The target is Fe2+ transport system protein A from Rhodospirillales.

Target sequence: MIDDCNDCCGDTKNDKTLADLKAGEQSTIICISGDDSLKRRLSSMGVVKGTQISLDRKAPLGDPRAYELMGYKLSLRQAEAKQIVIEG

Starting nanobody, numbered sequentially along the chain: EVQLVESGGGVVQPGGSLRLSCAASGSISSNNVMAWYRQAPGKQRELVALITSEGNTYSADSVKGRFTISRVNAKDTVYLQMNSLRPEDTALYYCYMIEIGDYYNEEYWGQGTLVTVSS

Computed backbone of the complex, before any changes:
Amino acid sequence: MIDDCNDCCGDTKNDKTLADLKAGEQSTIICISGDDSLKRRLSSMGVVKGTQISLDRKAPLGDPRAYELMGYKLSLRQAEAKQIVIEG
Amino acid sequence: EVQLVESGGGVVQPGGSLRLSCAASGSISSNNVMAWYRQAPGKQRELVALITSEGNTYSADSVKGRFTISRVNAKDTVYLQMNSLRPEDTALYYCYMIEIGDYYNEEYWGQGTLVTVSS
Repeated sequence: MIDDCNDCCGDTKNDKTLADLKAGEQSTIICISGDDSLKRRLSSMGVVKGTQISLDRKAPLGDPRAYELMGYKLSLRQAEAKQIVIEG
Repeated sequence: EVQLVESGGGVVQPGGSLRLSCAASGSISSNNVMAWYRQAPGKQRELVALITSEGNTYSADSVKGRFTISRVNAKDTVYLQMNSLRPEDTALYYCYMIEIGDYYNEEYWGQGTLVTVSS
């Protein structure tokens, strides 16, 4: 069975999300748990399964926060970041 | 405001090649992602490949090794080199840009260019 690029297959309630990423940490995107509209928008910006994403060690607290992926910075609101499942 | 105009679509035999071009015009910010999407009859529009302003790329598994995305920032132009074309690559191909801002992003779509792969 071949899943969609970013679709989450199971229950994600206890998974680590991008909102849990701390300043100076890096992780890999597993899937996106939001609706189809959010999945398409995030995929358009490079937020796809397998992409490494990080939060600058000096990143300020606040909303939105600037993440780095694919050589560029992307600001994401924490409501969006909660829907992006990452490796723990 | 950004406008995207695709070109290069057409009819080609299986195993052939095509190169799609997309010219962006207007006031284009430096922080953007350009991409190609495609939509085959009866199917959902899908991401084919994307390229960031820094030149990093991603390609869908279905086209990896056959399609190459590139861009020339000085011309605000993105290309899709499509090699080893298969009938299942038949689709309307859309150029896409998303401009990345601090608080919100702006998306732009081209009109599409048709690629038909048939014997």

All structures and effects described here were computed, and none has been checked by experiment.

The substitution E54->S, in CDR2, was predicted to strengthen binding. The glutamate had only rested against the target's G71, whereas serine also hydrogen-bonded to the backbone of M70 and G71. A short hydroxyl side chain can suit exposed loop backbone. The binder's N31 also gained a hydrogen bond to the target's K73 backbone, and this mutant became the best design so far.

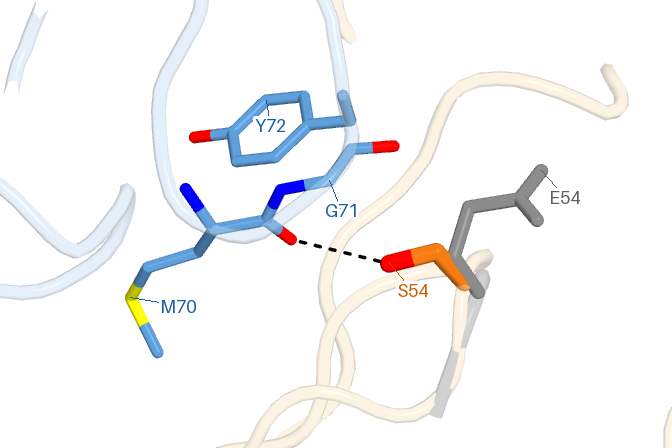
E54->S beside target M70, G71 and Y72, with the old side chain gray, the new one orange and target residues blue. Throughout, dashed lines are the polar contacts of just the one model drawn; the description keeps to bonds found in a majority of the models.

S54->Q/Y103->R came out behind in the prediction and was dropped. Glutamine still touched the target's G71, but the serine's hydrogen bonds disappeared, as did that of the binder's N31. In CDR3, Y103 had lain against the target's P64, while arginine found no stable partner. Either change could have been responsible.

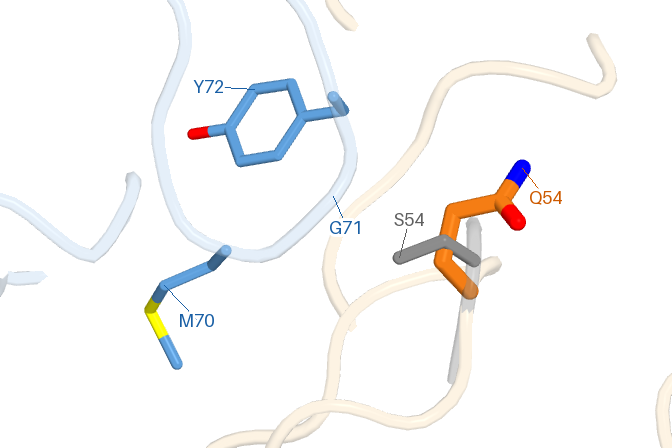
S54->Q with target M70, G71 and Y72.

T52->M/D102->Y gave a large predicted loss and was discarded. T52, in CDR2, had hydrogen-bonded to the target's M70 backbone and nestled against M70 and Y72, while D102, in CDR3, only grazed P64 and S75. The mutant could not be placed reliably, so its contacts were unknown. Methionine is longer than threonine and lacks its hydroxyl, making it a plausible cause.

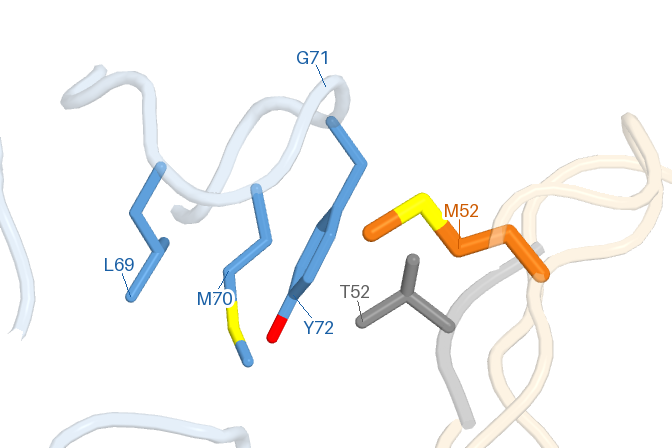
T52->M near target L69, M70, G71 and Y72.

With L50->I/Y96->N, predicted binding was essentially unchanged, and the pair was not kept. In CDR2, isoleucine retained leucine's contact with the target's M70 but not with G46. In CDR3, asparagine gave up the tyrosine's contact with the target's S44, which the binder's I98 now touched, perhaps compensating.

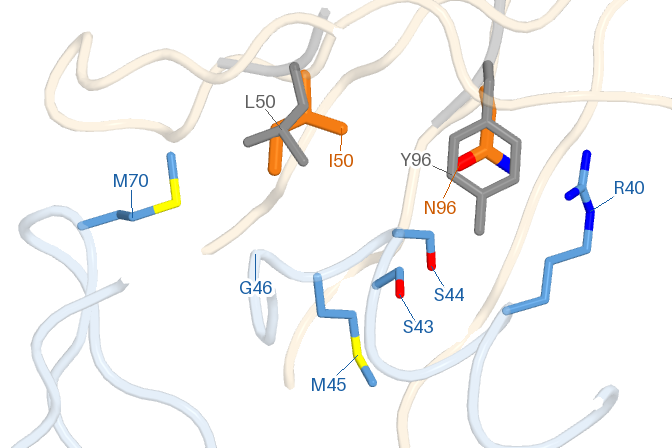
L50->I/Y96->N among target R40, S43, S44, M45, G46 and M70.

L50->I/Y58->R came out ahead in the prediction and became the best design so far, retaining S54. Isoleucine again touched only the target's M70. At CDR2 position 58, the tyrosine's contact with target V48 gave way to a hydrogen bond from arginine to T51. Arginine's long reach and polar tip offered a likely explanation, although this substitution was never tried alone.

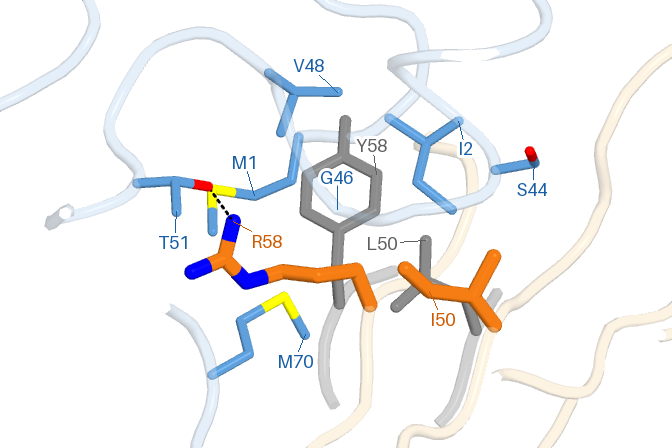
L50->I/Y58->R with target M1, I2, S44, G46, V48, T51 and M70.

The mutant S54->Q/E107->D was predicted to bind much more weakly and was set aside. Glutamine lost the hydrogen bond to the target's M70 backbone. In CDR3, E107 had formed a salt bridge with the target's helical R40, but aspartate held no lasting contact. It carries the same charge on a shorter side chain, so it may have fallen short, though the two effects could not be separated.

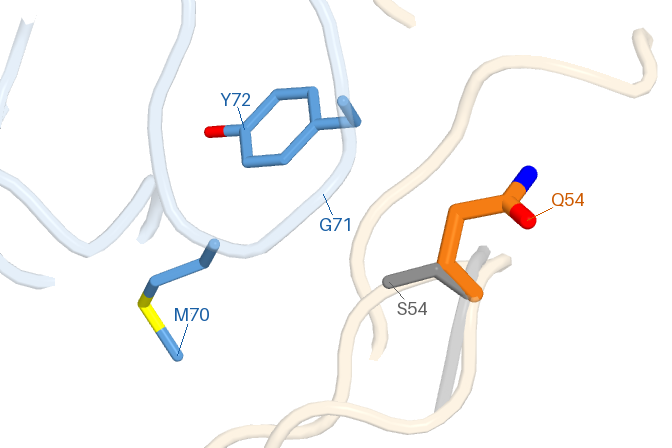
S54->Q next to target M70, G71 and Y72.

Y96->N on its own made no clear difference to the prediction and was not adopted. The tyrosine had leaned on the target's S44 and hydrogen-bonded to it, whereas the smaller asparagine hardly reached it. The binder's framework residue Y37 gained a contact with S44, which may have covered the gap.

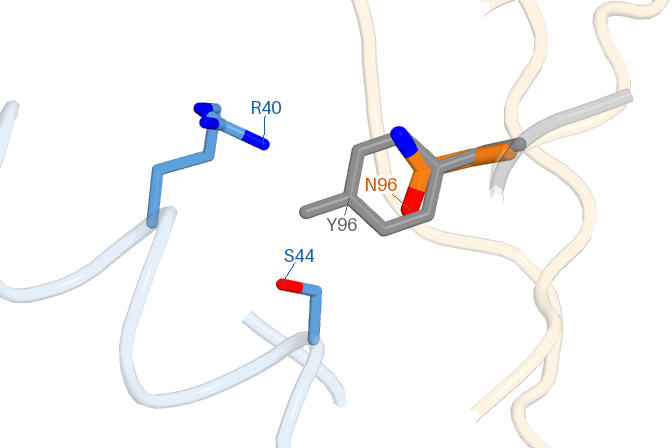
Y96->N facing target R40 and S44.

A large predicted loss followed V33->Q/I50->F, which was abandoned. V33, in CDR1, had sat against the target's Y72, and I50 against M70. No trustworthy binding geometry emerged for the mutant. A polar glutamine may have suited the aromatic ring poorly, or phenylalanine may have crowded the methionine, but neither was tested separately.

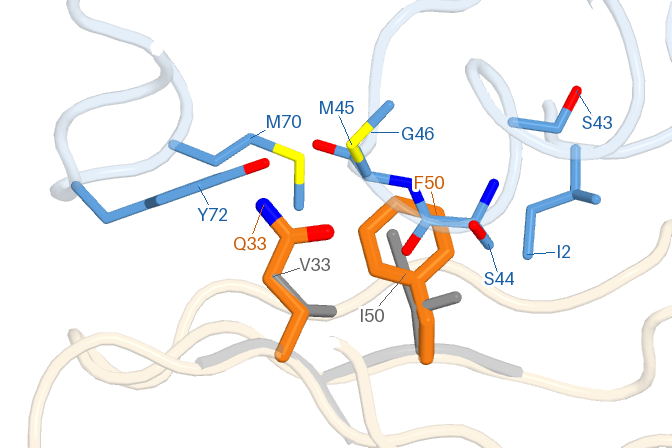
V33->Q/I50->F laid onto the earlier design's pose, with target I2, S43, S44, M45, G46, M70 and Y72.

S54->Q alone was predicted to weaken binding sharply, so serine stayed. Contact with the target's G71 survived, but the hydrogen bond to the M70 backbone did not, suggesting that this design relied on it. The loss from S54->Q/E107->D therefore did not have to be blamed on the aspartate.

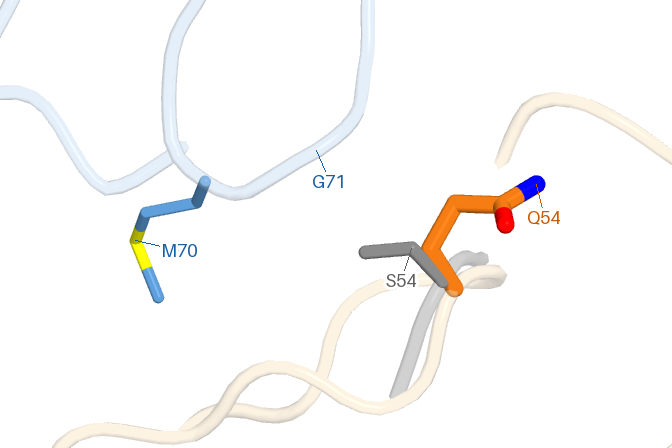
S54->Q alongside target M70 and G71.

Y103->F left predicted binding about level and was not carried forward. Phenylalanine lay against the target's P64 just as tyrosine had, and the backbone hydrogen bond to R77 persisted. The tyrosine hydroxyl apparently added little.

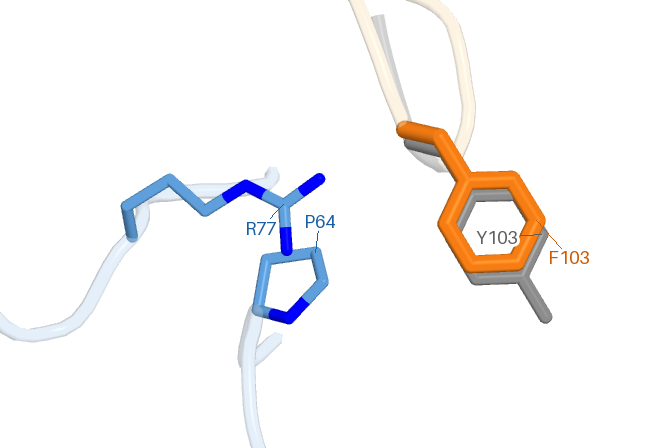
Y103->F with target P64 and R77.

D102->Y was also neutral in the prediction, and aspartate was retained. Both side chains merely brushed the target's P64 and S75, with tyrosine also skimming P60, while the binder's I100 lost contact with target Y72. Tolerance of so different a residue pointed toward T52->M as the trouble in the earlier pair, although the surrounding design had since changed.

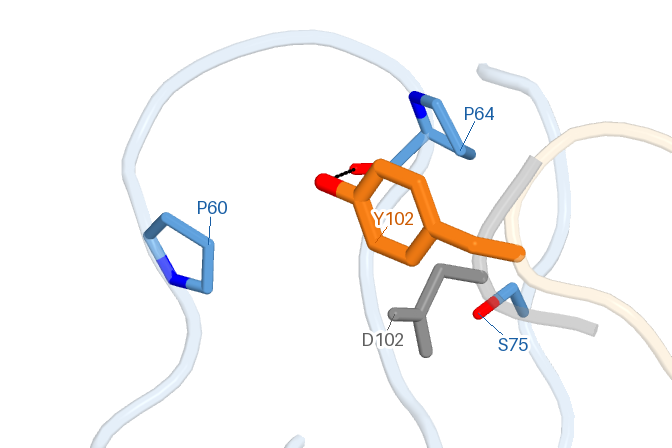
D102->Y near target P60, P64 and S75.

I100->L came out far behind in the prediction and was rejected. This CDR3 isoleucine had fitted against the target's M45, Y72 and L74, a hydrophobic patch spanning helix and strand. With leucine, the model found no dependable arrangement of the complex. The two residues are the same size but branch at different carbons, so shape probably mattered as well as hydrophobicity.

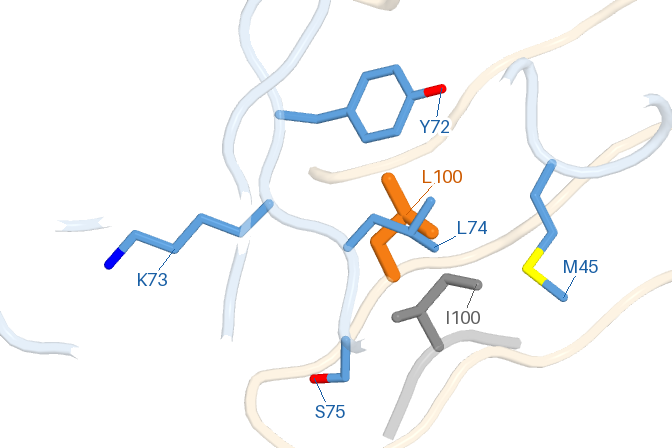
I100->L among target M45, Y72, K73, L74 and S75.

Y96->W/I98->V was predicted to bind more weakly and went no further. Tryptophan touched the target's S44 without the tyrosine's hydrogen bond. Valine still met the target's M45, but the binder's I100 no longer did, and a new backbone hydrogen bond from binder G101 to target S75 did not make up the difference. Since Y96->N had been tolerated, tryptophan's bulk or reduced coverage of M45 seemed likelier causes than the missing bond to S44.

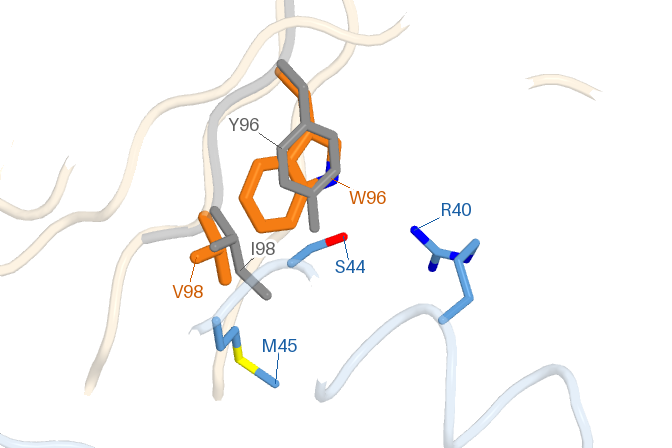
Y96->W/I98->V with target R40, S44 and M45.

N105->H, in CDR3, brought a predicted gain. Asparagine had scarcely reached the target's M45 and L74. Histidine settled against M45 and hydrogen-bonded to both R41 and the S75 backbone, probably because its ring combines a flat surface with two polar nitrogens. The binder's I100 lost contact with target Y72, but framework residues made new contacts at the target's N-terminus, A60 with D3, and D61 and K64 with M1. This became the best design so far, carrying S54, I50, R58 and H105.

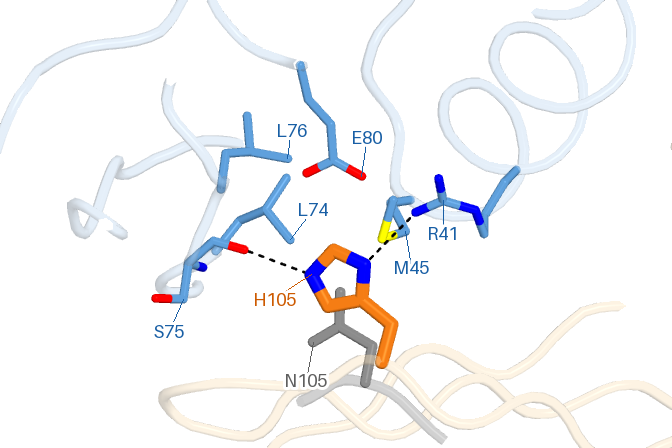
N105->H beside target R41, M45, L74, S75, L76 and E80.

Repeated on this design, S54->Q had little predicted effect and was not kept. Glutamine again touched the target's G71 without the serine's hydrogen bonds to the M70 and G71 backbone. The local contacts did not explain the different outcome, though the interactions gained with H105 may have made those bonds less important.

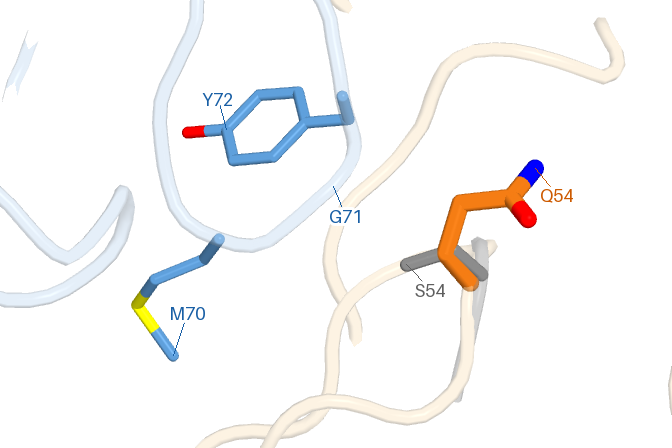
S54->Q against target M70, G71 and Y72.

For T52->P, the prediction hardly moved, and threonine remained. Proline preserved the contacts with the target's M70 and Y72 but lost the hydrogen bond to the M70 backbone, while the binder's S54 lost its bond to G71. In this design, a compact side chain at position 52 seemed to matter more than a hydroxyl.

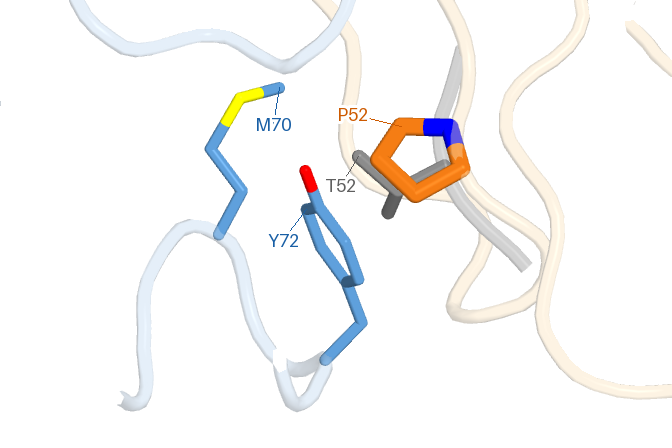
T52->P with target M70 and Y72.

Y103->R produced neither a clear predicted gain nor a loss and was left out. The ring's contact with the target's P64 vanished, arginine sat near the similarly charged R77, and the binder's K64 lost touch with target M1. These changes looked unfavorable, so the contacts did not account for the tolerance.

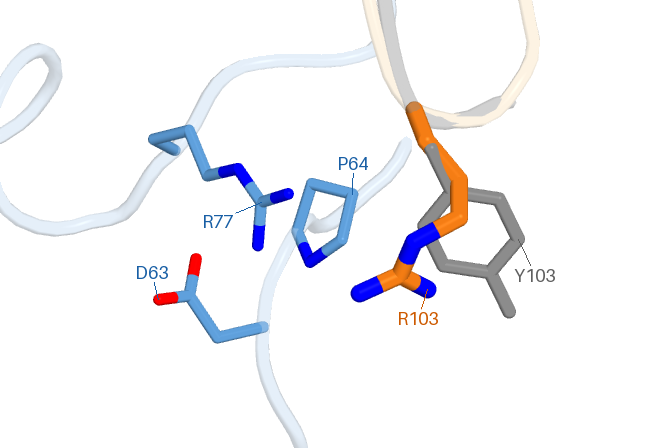
Y103->R near target D63, P64 and R77.

E107->T was predicted to weaken binding greatly, and glutamate stayed. Short, uncharged threonine could not replace the salt bridge to the target's R40. The binder's Y37 also lost its hydrogen bond to R40, and I50 and A60 lost contact with target S44 and D3, although I100 regained Y72. The salt bridge may thus have steadied a wider stretch of the interface.

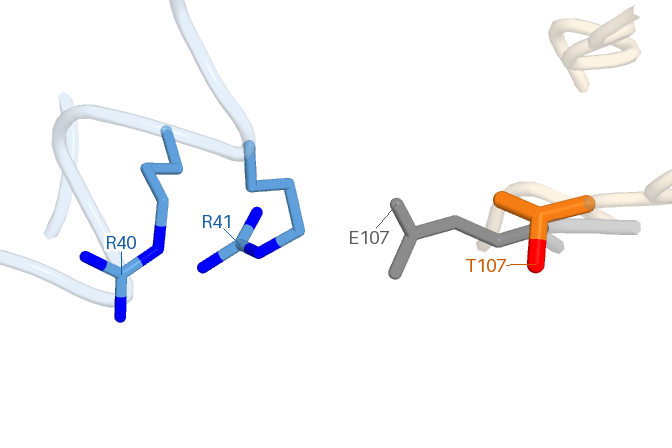
E107->T facing target R40 and R41.

With H105->D, the design fell far behind in the prediction, so histidine was kept. Aspartate formed a salt bridge with the target's R41 but gave up both M45 and the S75 backbone. The binder's Y37 switched its hydrogen bond from target R40 to S44, I50 and A60 lost S44 and D3, and I100 regained Y72. One charge pair apparently could not replace a ring that engaged three target residues.

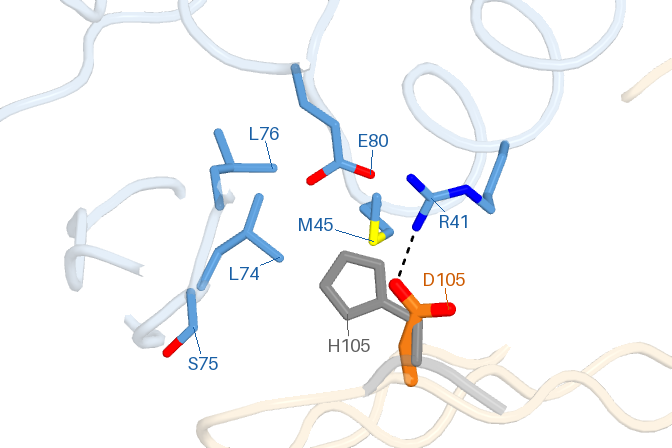
H105->D with target R41, M45, L74, S75, L76 and E80.

The best design overall carried L50->I/E54->S/Y58->R/N105->H. It was predicted to bind far more tightly than the starting nanobody, and its interface was modelled with confidence.

Final sequence: EVQLVESGGGVVQPGGSLRLSCAASGSISSNNVMAWYRQAPGKQRELVAIITSSGNTRSADSVKGRFTISRVNAKDTVYLQMNSLRPEDTALYYCYMIEIGDYYHEEYWGQGTLVTVSS

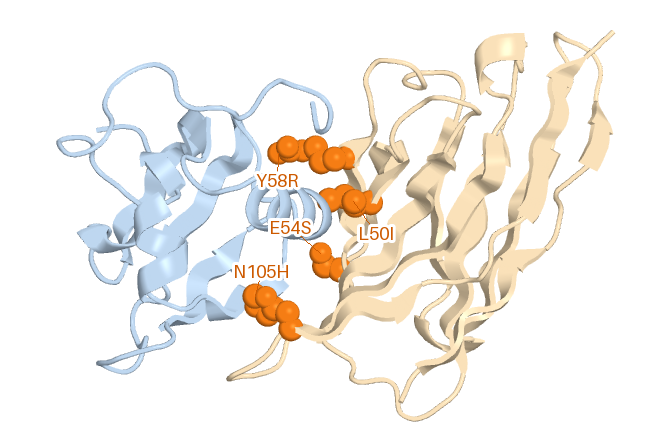
The final complex, with the target pale blue, the binder pale orange and side chains that differ from the start as orange spheres.

Against this target, the predictions favored three features in CDR3: isoleucine at 100 on the target's hydrophobic M45 and L74, histidine at 105 linking R41, M45 and the S75 backbone, and glutamate at 107 pairing with R40. Around the target's M70, G71 and Y72, they favored serine at binder position 54 for backbone hydrogen bonds and were consistent with compact side chains at 33, 50 and 52. Arginine at 58, reaching the target's T51, was favored together with I50. Binder positions 102 and 103 were more forgiving, and 96 accepted asparagine.

The clearest substitutions to avoid were I100->L, H105->D and E107->T, along with S54->Q when H105 was absent. T52->M, V33->Q/I50->F, Y96->W/I98->V and E107->D were also suspect, though their predicted losses came only in pairs.